Our starting design is an 89-residue minibinder that lays its second helix across the strands of its target, a DUF2158 domain-containing protein from Burkholderiales. Every structure and binding outcome here is computed rather than measured.

Target: MAIKLAVGDVVELKSGGPLLTVVKDRVEQGSKFVQVAWFDGAAVLKQEVLPKDSLQVKGVKPSPEGAAVPTAE

Starting design: SEERYLSIRERMRIIRRRLENGEISANEAKQELGVLLIDLMLRKRGIEISNEPADLRKDSEEYIEFLEELRKIYPEFEKLYRAAKRILN

The two are predicted to dock like this:
Amino acid sequence: MAIKLAVGDVVELKSGGPLLTVVKDRVEQGSKFVQVAWFDGAAVLKQEVLPKDSLQVKGVKPSPEGAAVPTAE
Amino acid sequence: SEERYLSIRERMRIIRRRLENGEISANEAKQELGVLLIDLMLRKRGIEISNEPADLRKDSEEYIEFLEELRKIYPEFEKLYRAAKRILN
């Protein structure tokens, strides 16, 4: 069990892909899955249920100064 | 020590700067602004997010205004702008 996720966290698939926002994490679903959302290139809202093991937390990419909120820790 | 933080306004300011400086493309900025729109959507539904909220109404207005400016320069933002107006109004 490697990753703790909260609603609002920004993640991506370990295999790569767009930035995803965690929109729901219910312990009663076995705690192994989260629901994520993102807008695709056509600005259509997409949602998926994904295993937590397929995700990694990414810092907001960039930038200037406060950007590295993620977590270098 | 607070681990989360940039306000929505600060994040928009950073995105504007990086786009203007050529550090990110319009499509990269669009992805980041999509993340912000989802953040605003969650707050509008009363879902708690770890950041301290600023003023949701003011943040939503500034977000729409920023997209309105961007879509005049970068056509890539037109669809996101329309989506934001539907979602945040």

On helix 2, I38 nestles among the target's T21, A37, W38, F39 and L45. Binder residues L37, M41 and, from helix 4, I87 surround the target's aromatic F39, while V35 rests on target L19 and L42 on target V23. The binder's K30 and Q31 hydrogen-bond to the target's backbone at G41 and L19.

We begin with R18→H and L42→T. With both in place, the binder is predicted to underperform the running best, for now the starting design. Neither residue at 18 holds the target steadily, but the shorter, polar threonine gives up leucine's contact with target V23. The pose shifts and K30 loses its hydrogen bond. The leucine seems the likelier loss, though the edits come together.

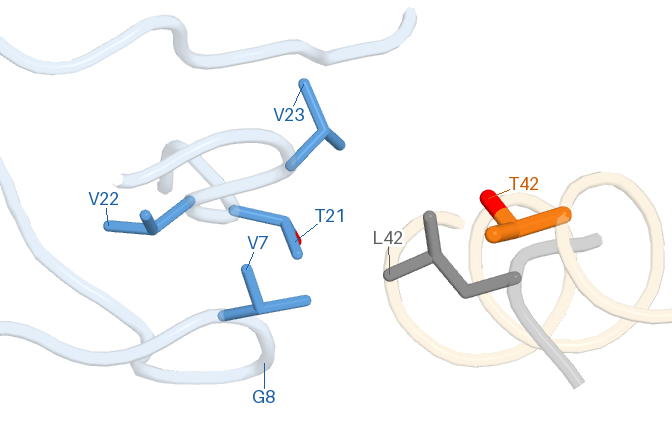
L42→T beside target T21, V22 and V23, with the old side chain gray, the new one orange and target residues blue. The close-ups each come from a single predicted structure, whose polar contacts are dashed; some don't hold up in repeat predictions, and the text doesn't count them.

The E32→D mutation spares predicted affinity for the target. Neither acid makes a lasting contact from helix 2, and although M41 gains target L45, we keep the starting design.

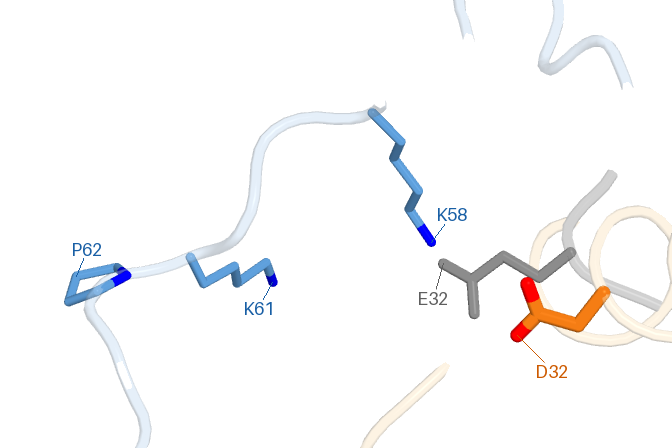
E32→D with target K58, K61 and P62.

Swapped in together, V35→F and I87→L severely impair modelled binding. Valine lay against target L19 and isoleucine against target F39; now no reliable pose emerges. A phenyl ring may be too bulky at 35, but we cannot separate the two edits.

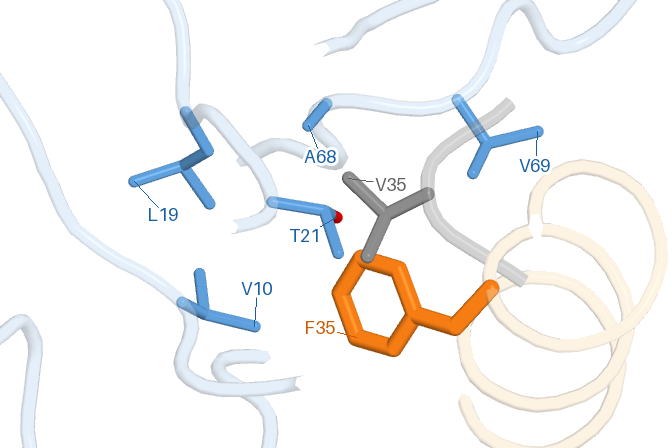
V35→F near target V10, L19 and T21.

With E3→W and V35→A in place, the target is predicted to be engaged better than by the running best. Glutamate, in the N-terminal loop, had no stable partner, whereas tryptophan lies against the target's V10 and V60, greasy side chains that suit a large ring. As the pose shifts, position 35 trades target L19 for V10, M41 moves from target F39 to L45, L80 reaches F39, and K30's hydrogen bond goes. Either edit could be responsible, and both enter the new running best.

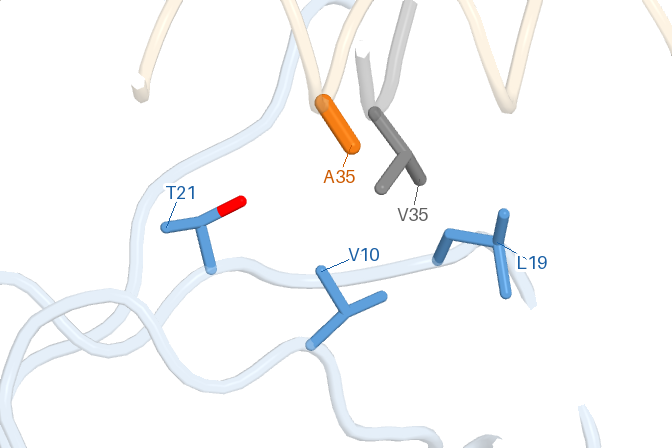
V35→A with target V10, L19 and T21.

Next come L37→I and K79→T, and the modelled hold on the target is looser. Isoleucine still meets target F39, but threonine on helix 4 only grazes target A42, where lysine's long chain had rested. Lost reach could explain it, as could a β-branched residue fitting helix 2 less well.

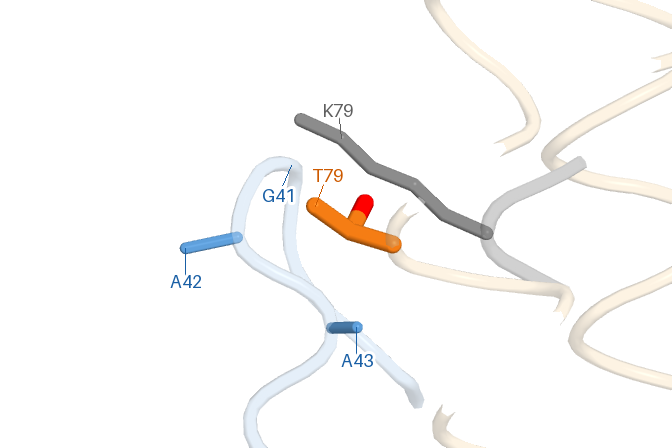
K79→T near target G41, A42 and A43.

With E28→R in place, the binder appears in the model to match the running best. Glutamate had no firm contact from helix 2; arginine reaches target L19 but approaches the target's positive K58, as does R18. E32 gains a salt bridge to that lysine, while Q31 loses its hydrogen bond. Gains and costs may cancel, and the edit is dropped.

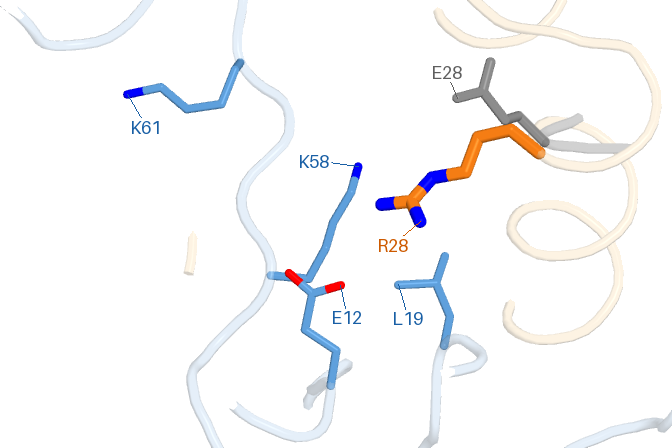
E28→R with target E12, L19, K58 and K61.

The I87→A mutation compromises predicted affinity. Isoleucine touched the target's F39, and alanine no longer does. The binder resettles, gaining contacts through K30, E76 and F77 but losing those of M41 with target L45 and K79 with target A42. This single edit suggests that hydrophobic bulk at 87 helps seat the binder.

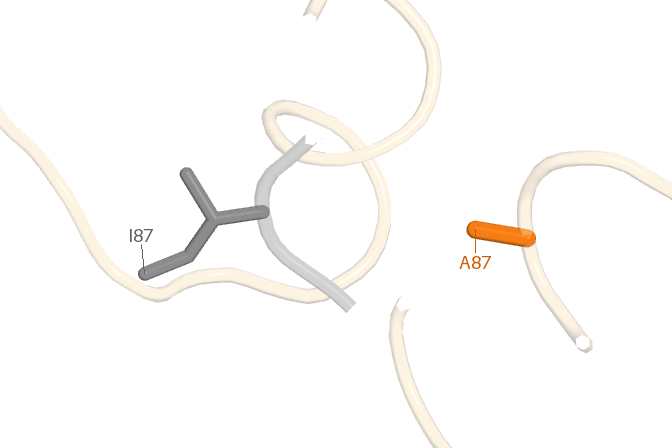
I87→A, with the old binder laid onto the new pose and no target residue near enough to draw.

Introduced together, S50→N and I87→T sharply impair predicted binding. Serine, in a loop, only brushed the target, and asparagine finds no partner. Threonine loses target F39, and the binder rearranges much as it did with alanine. That again points to 87, though the loop edit may add to the damage.

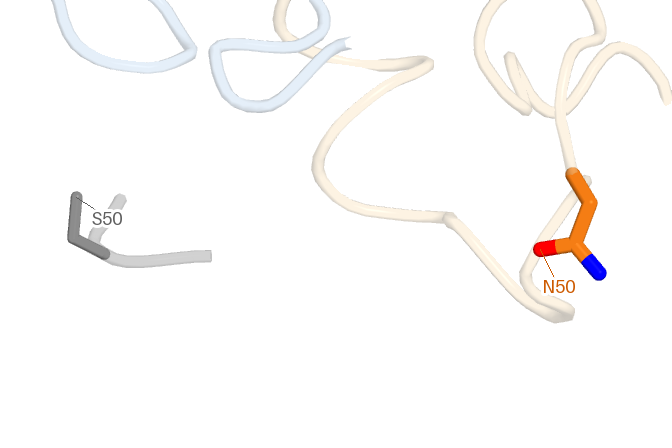
S50→N, with the old binder laid onto the new pose and no target residue close enough to show.

With I38→Y and N51→T in place, the modelled target is engaged far worse than by the running best. Tyrosine keeps most of isoleucine's neighbours, exchanging target W38 for V23, but the pose shifts, L42 loses V23 and L80 loses target F39. In the loop, threonine lacks asparagine's hydrogen bond to the backbone of target G8. Crowding at 38 and that missing bond are both plausible causes.

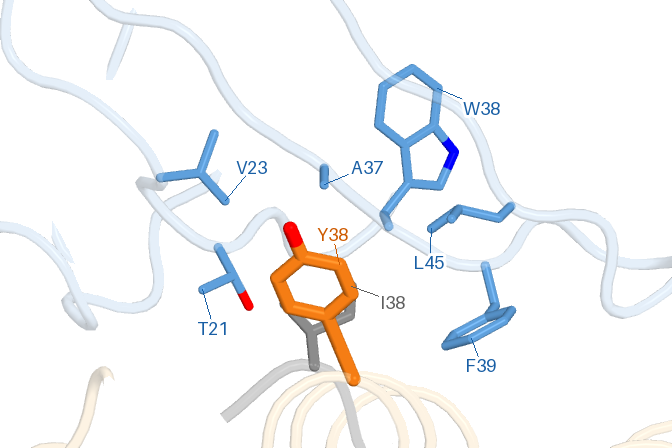
I38→Y among target T21, V23, A37, W38, F39 and L45.

Now take R18→V: the predicted hold is neither tighter nor looser. Arginine on helix 1 lay against target K61 and hydrogen-bonded to its backbone, and valine does neither. The pose adjusts, with R4 reaching target D9, so that bond looks dispensable. We keep arginine.

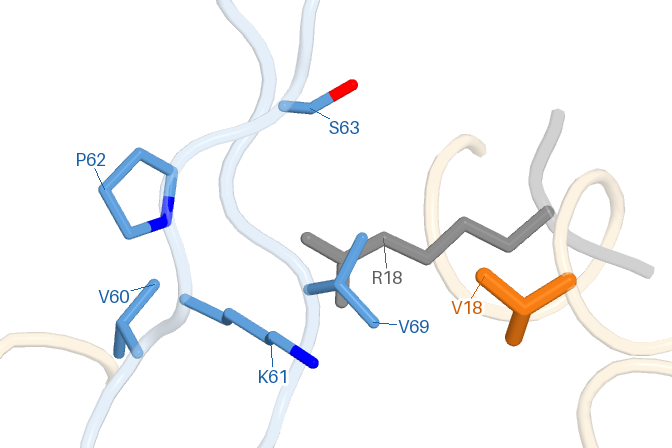
R18→V near target V60, K61 and P62.

With E48→K in place, the binder is predicted to outbind the running best. Glutamate in this loop skimmed target V7, and lysine has no steady contact at all. The pose shifts and R4 gains target G8. Reversing the charge might help indirectly, but the contacts offer little explanation. This mutant becomes the running best.

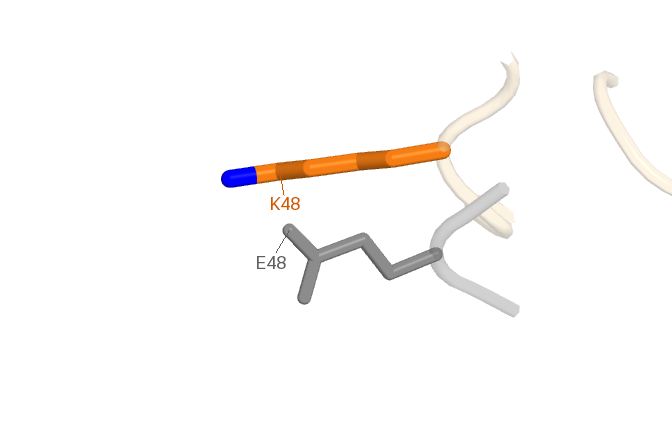
E48→K, with no target residue within drawing distance.

The E2→L mutation leaves computed affinity about the same. Glutamate grazed target V57, and leucine merely grazes that residue and target D9 and V60. A greasy side chain probably earns little without being buried, and we pass it over.

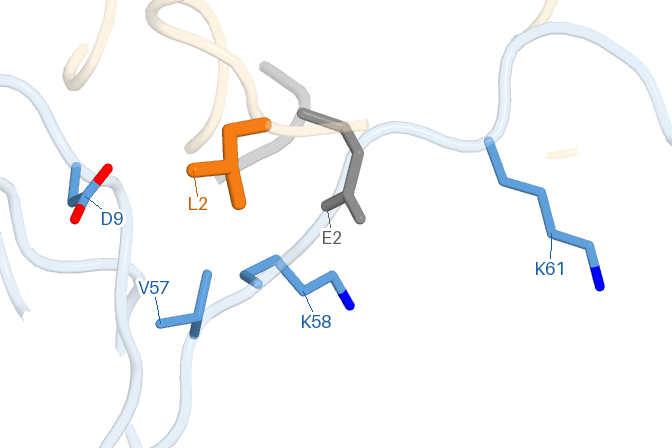
E2→L near target D9, V57 and K58.

Swapped into the running best, S50→I does not appreciably alter predicted binding. Neither loop residue holds the target. Elsewhere, A35's contact with target V10 returns and R4's with target G8 lapses. Serine stays.

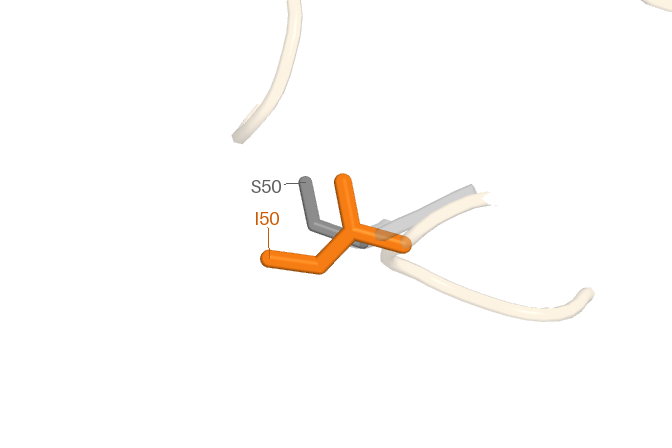
S50→I, with no target residue nearby to draw.

With R18→N and I38→R in place, the target is predicted to be engaged far worse, and no dependable pose is found. R18 was only skimming target P62, whereas I38 filled the central patch. Since valine was tolerated at 18, we suspect the charge placed on that largely nonpolar surface.

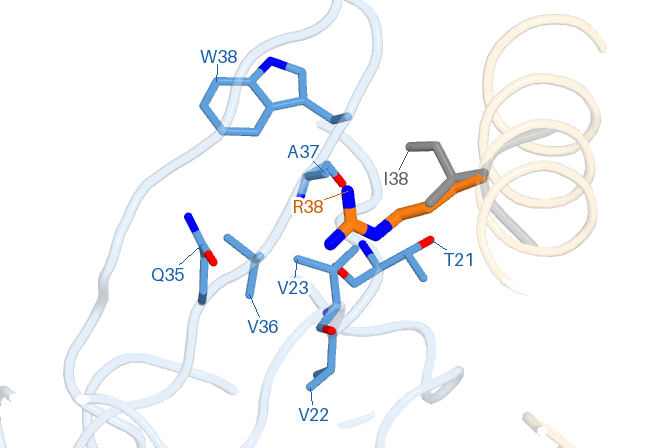
I38→R, with the mutant laid onto the earlier pose, near target T21, V23, A37 and W38.

For R11→I, the computed hold is looser. Arginine on helix 1 just brushed target V10, and isoleucine has no lasting contact. M41 gains target F39 and R4 loses target G8, but S50→I shed that same contact harmlessly, so the contacts leave this result unexplained.

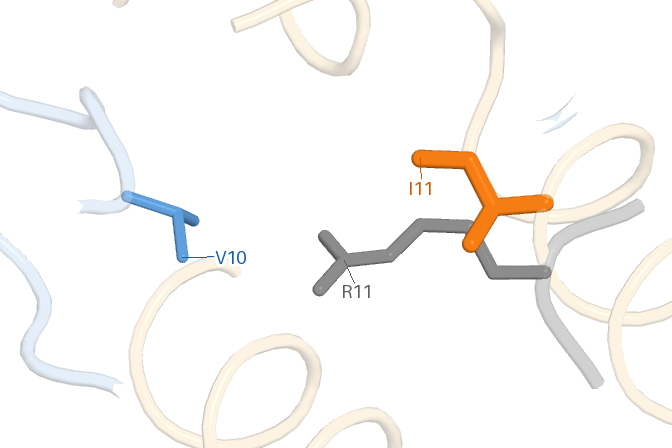
R11→I beside target V10.

With L6→N in place, the binder is expected to match the running best. Leucine in the N-terminal loop leaned on target P62, and asparagine lets go. That peripheral contact apparently matters little, and the running best stands.

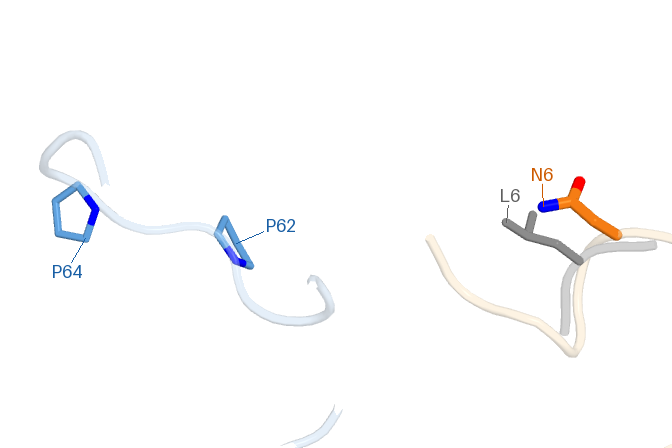
L6→N near target P62 and P64.

The S1→T and R4→E pair compromises predicted affinity. Serine's faint contacts vanish. Arginine had lain along target A6, G8 and D9, forming a salt bridge with the aspartate; glutamate only grazes target P62. The pose shifts and W3 leaves target V10. Repulsion from D9 is a reasonable inference, though neither edit is tested alone.

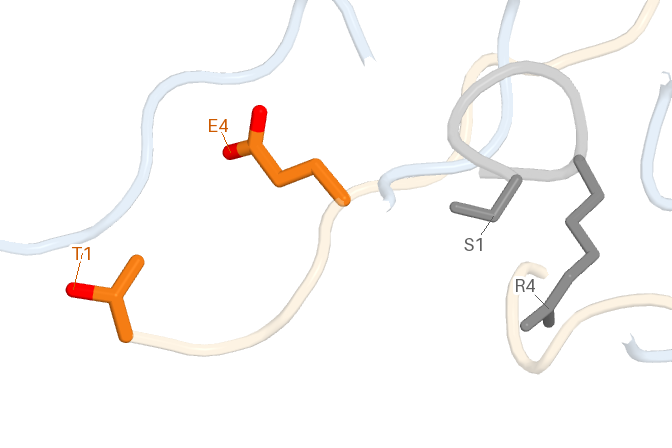
R4→E and S1→T, with the old binder laid onto the new pose and no target residue in drawing range.

We return to E32→D, which, swapped into the present running best, boosts predicted binding. Glutamate brushed target L19, and aspartate brushes both L19 and target K58, without a salt bridge. Elsewhere, R18 hydrogen-bonds to the backbone of target V60, and A35 settles on target V10. The same edit was neutral earlier, so its benefit seems indirect and dependent on the intervening edits. We carry it forward.

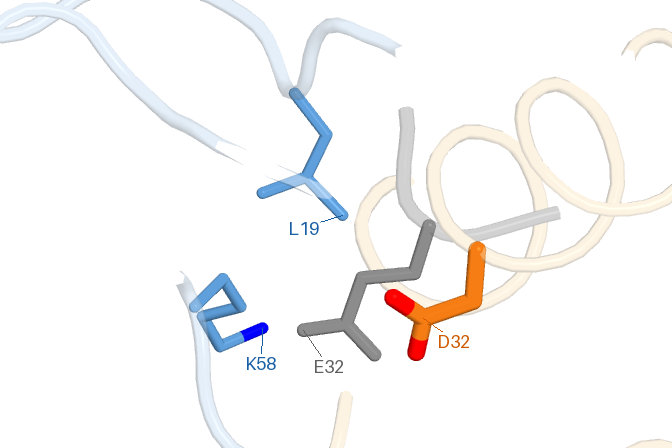
E32→D with target L19 and K58.

With L37→P in place, the modelled target is engaged far worse than by the running best. Leucine lay against target F39, and with proline no convincing pose remains. Proline lacks the backbone NH that a helix needs, so it probably distorts helix 2 as well as removing leucine's bulk.

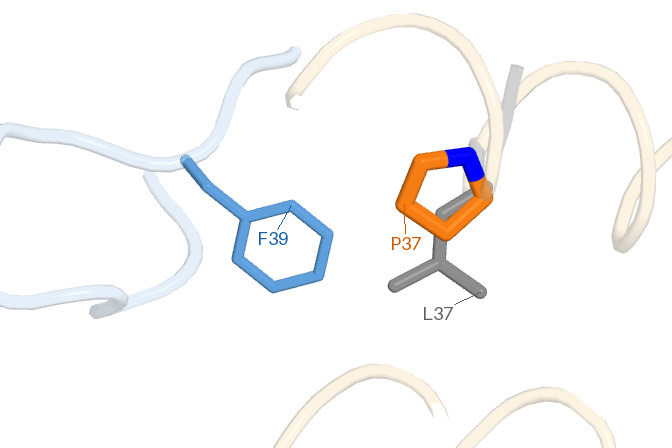
L37→P beside target F39.

The best design overall therefore carries E3→W, E32→D, V35→A and E48→K. It is predicted to bind far better than the start, with a confidently modelled interface.

Final design: SEWRYLSIRERMRIIRRRLENGEISANEAKQDLGALLIDLMLRKRGIKISNEPADLRKDSEEYIEFLEELRKIYPEFEKLYRAAKRILN

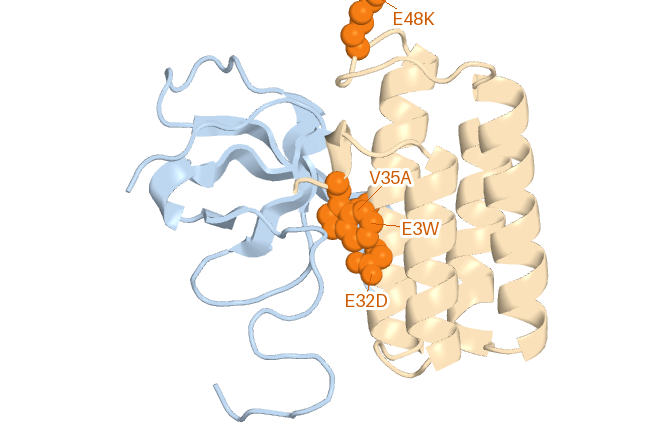
The final complex, target pale blue and binder pale orange, with side chains that differ from the start as orange spheres.

So what does this target want? The predictions favor a hydrophobic centre: isoleucine at binder position 38, L37, L80 and I87 around the target's F39, M41 on target L45, and L42 on target V23. At the edges they favor tryptophan at 3 together with alanine at 35, both on target V10, and arginine at 4 facing target D9. Lysine at 48 and, in this setting, aspartate at 32 help for less obvious reasons, and arginine at 11 is worth keeping. Positions 2, 6, 18, 28 and 50 each tolerate a substitution.

The predictions most directly disfavor proline at 37 and shrinking I87. From paired edits, they also caution against bulk at 35, an aromatic or charged residue at 38, threonine at 42 or 79, and an acid at 4.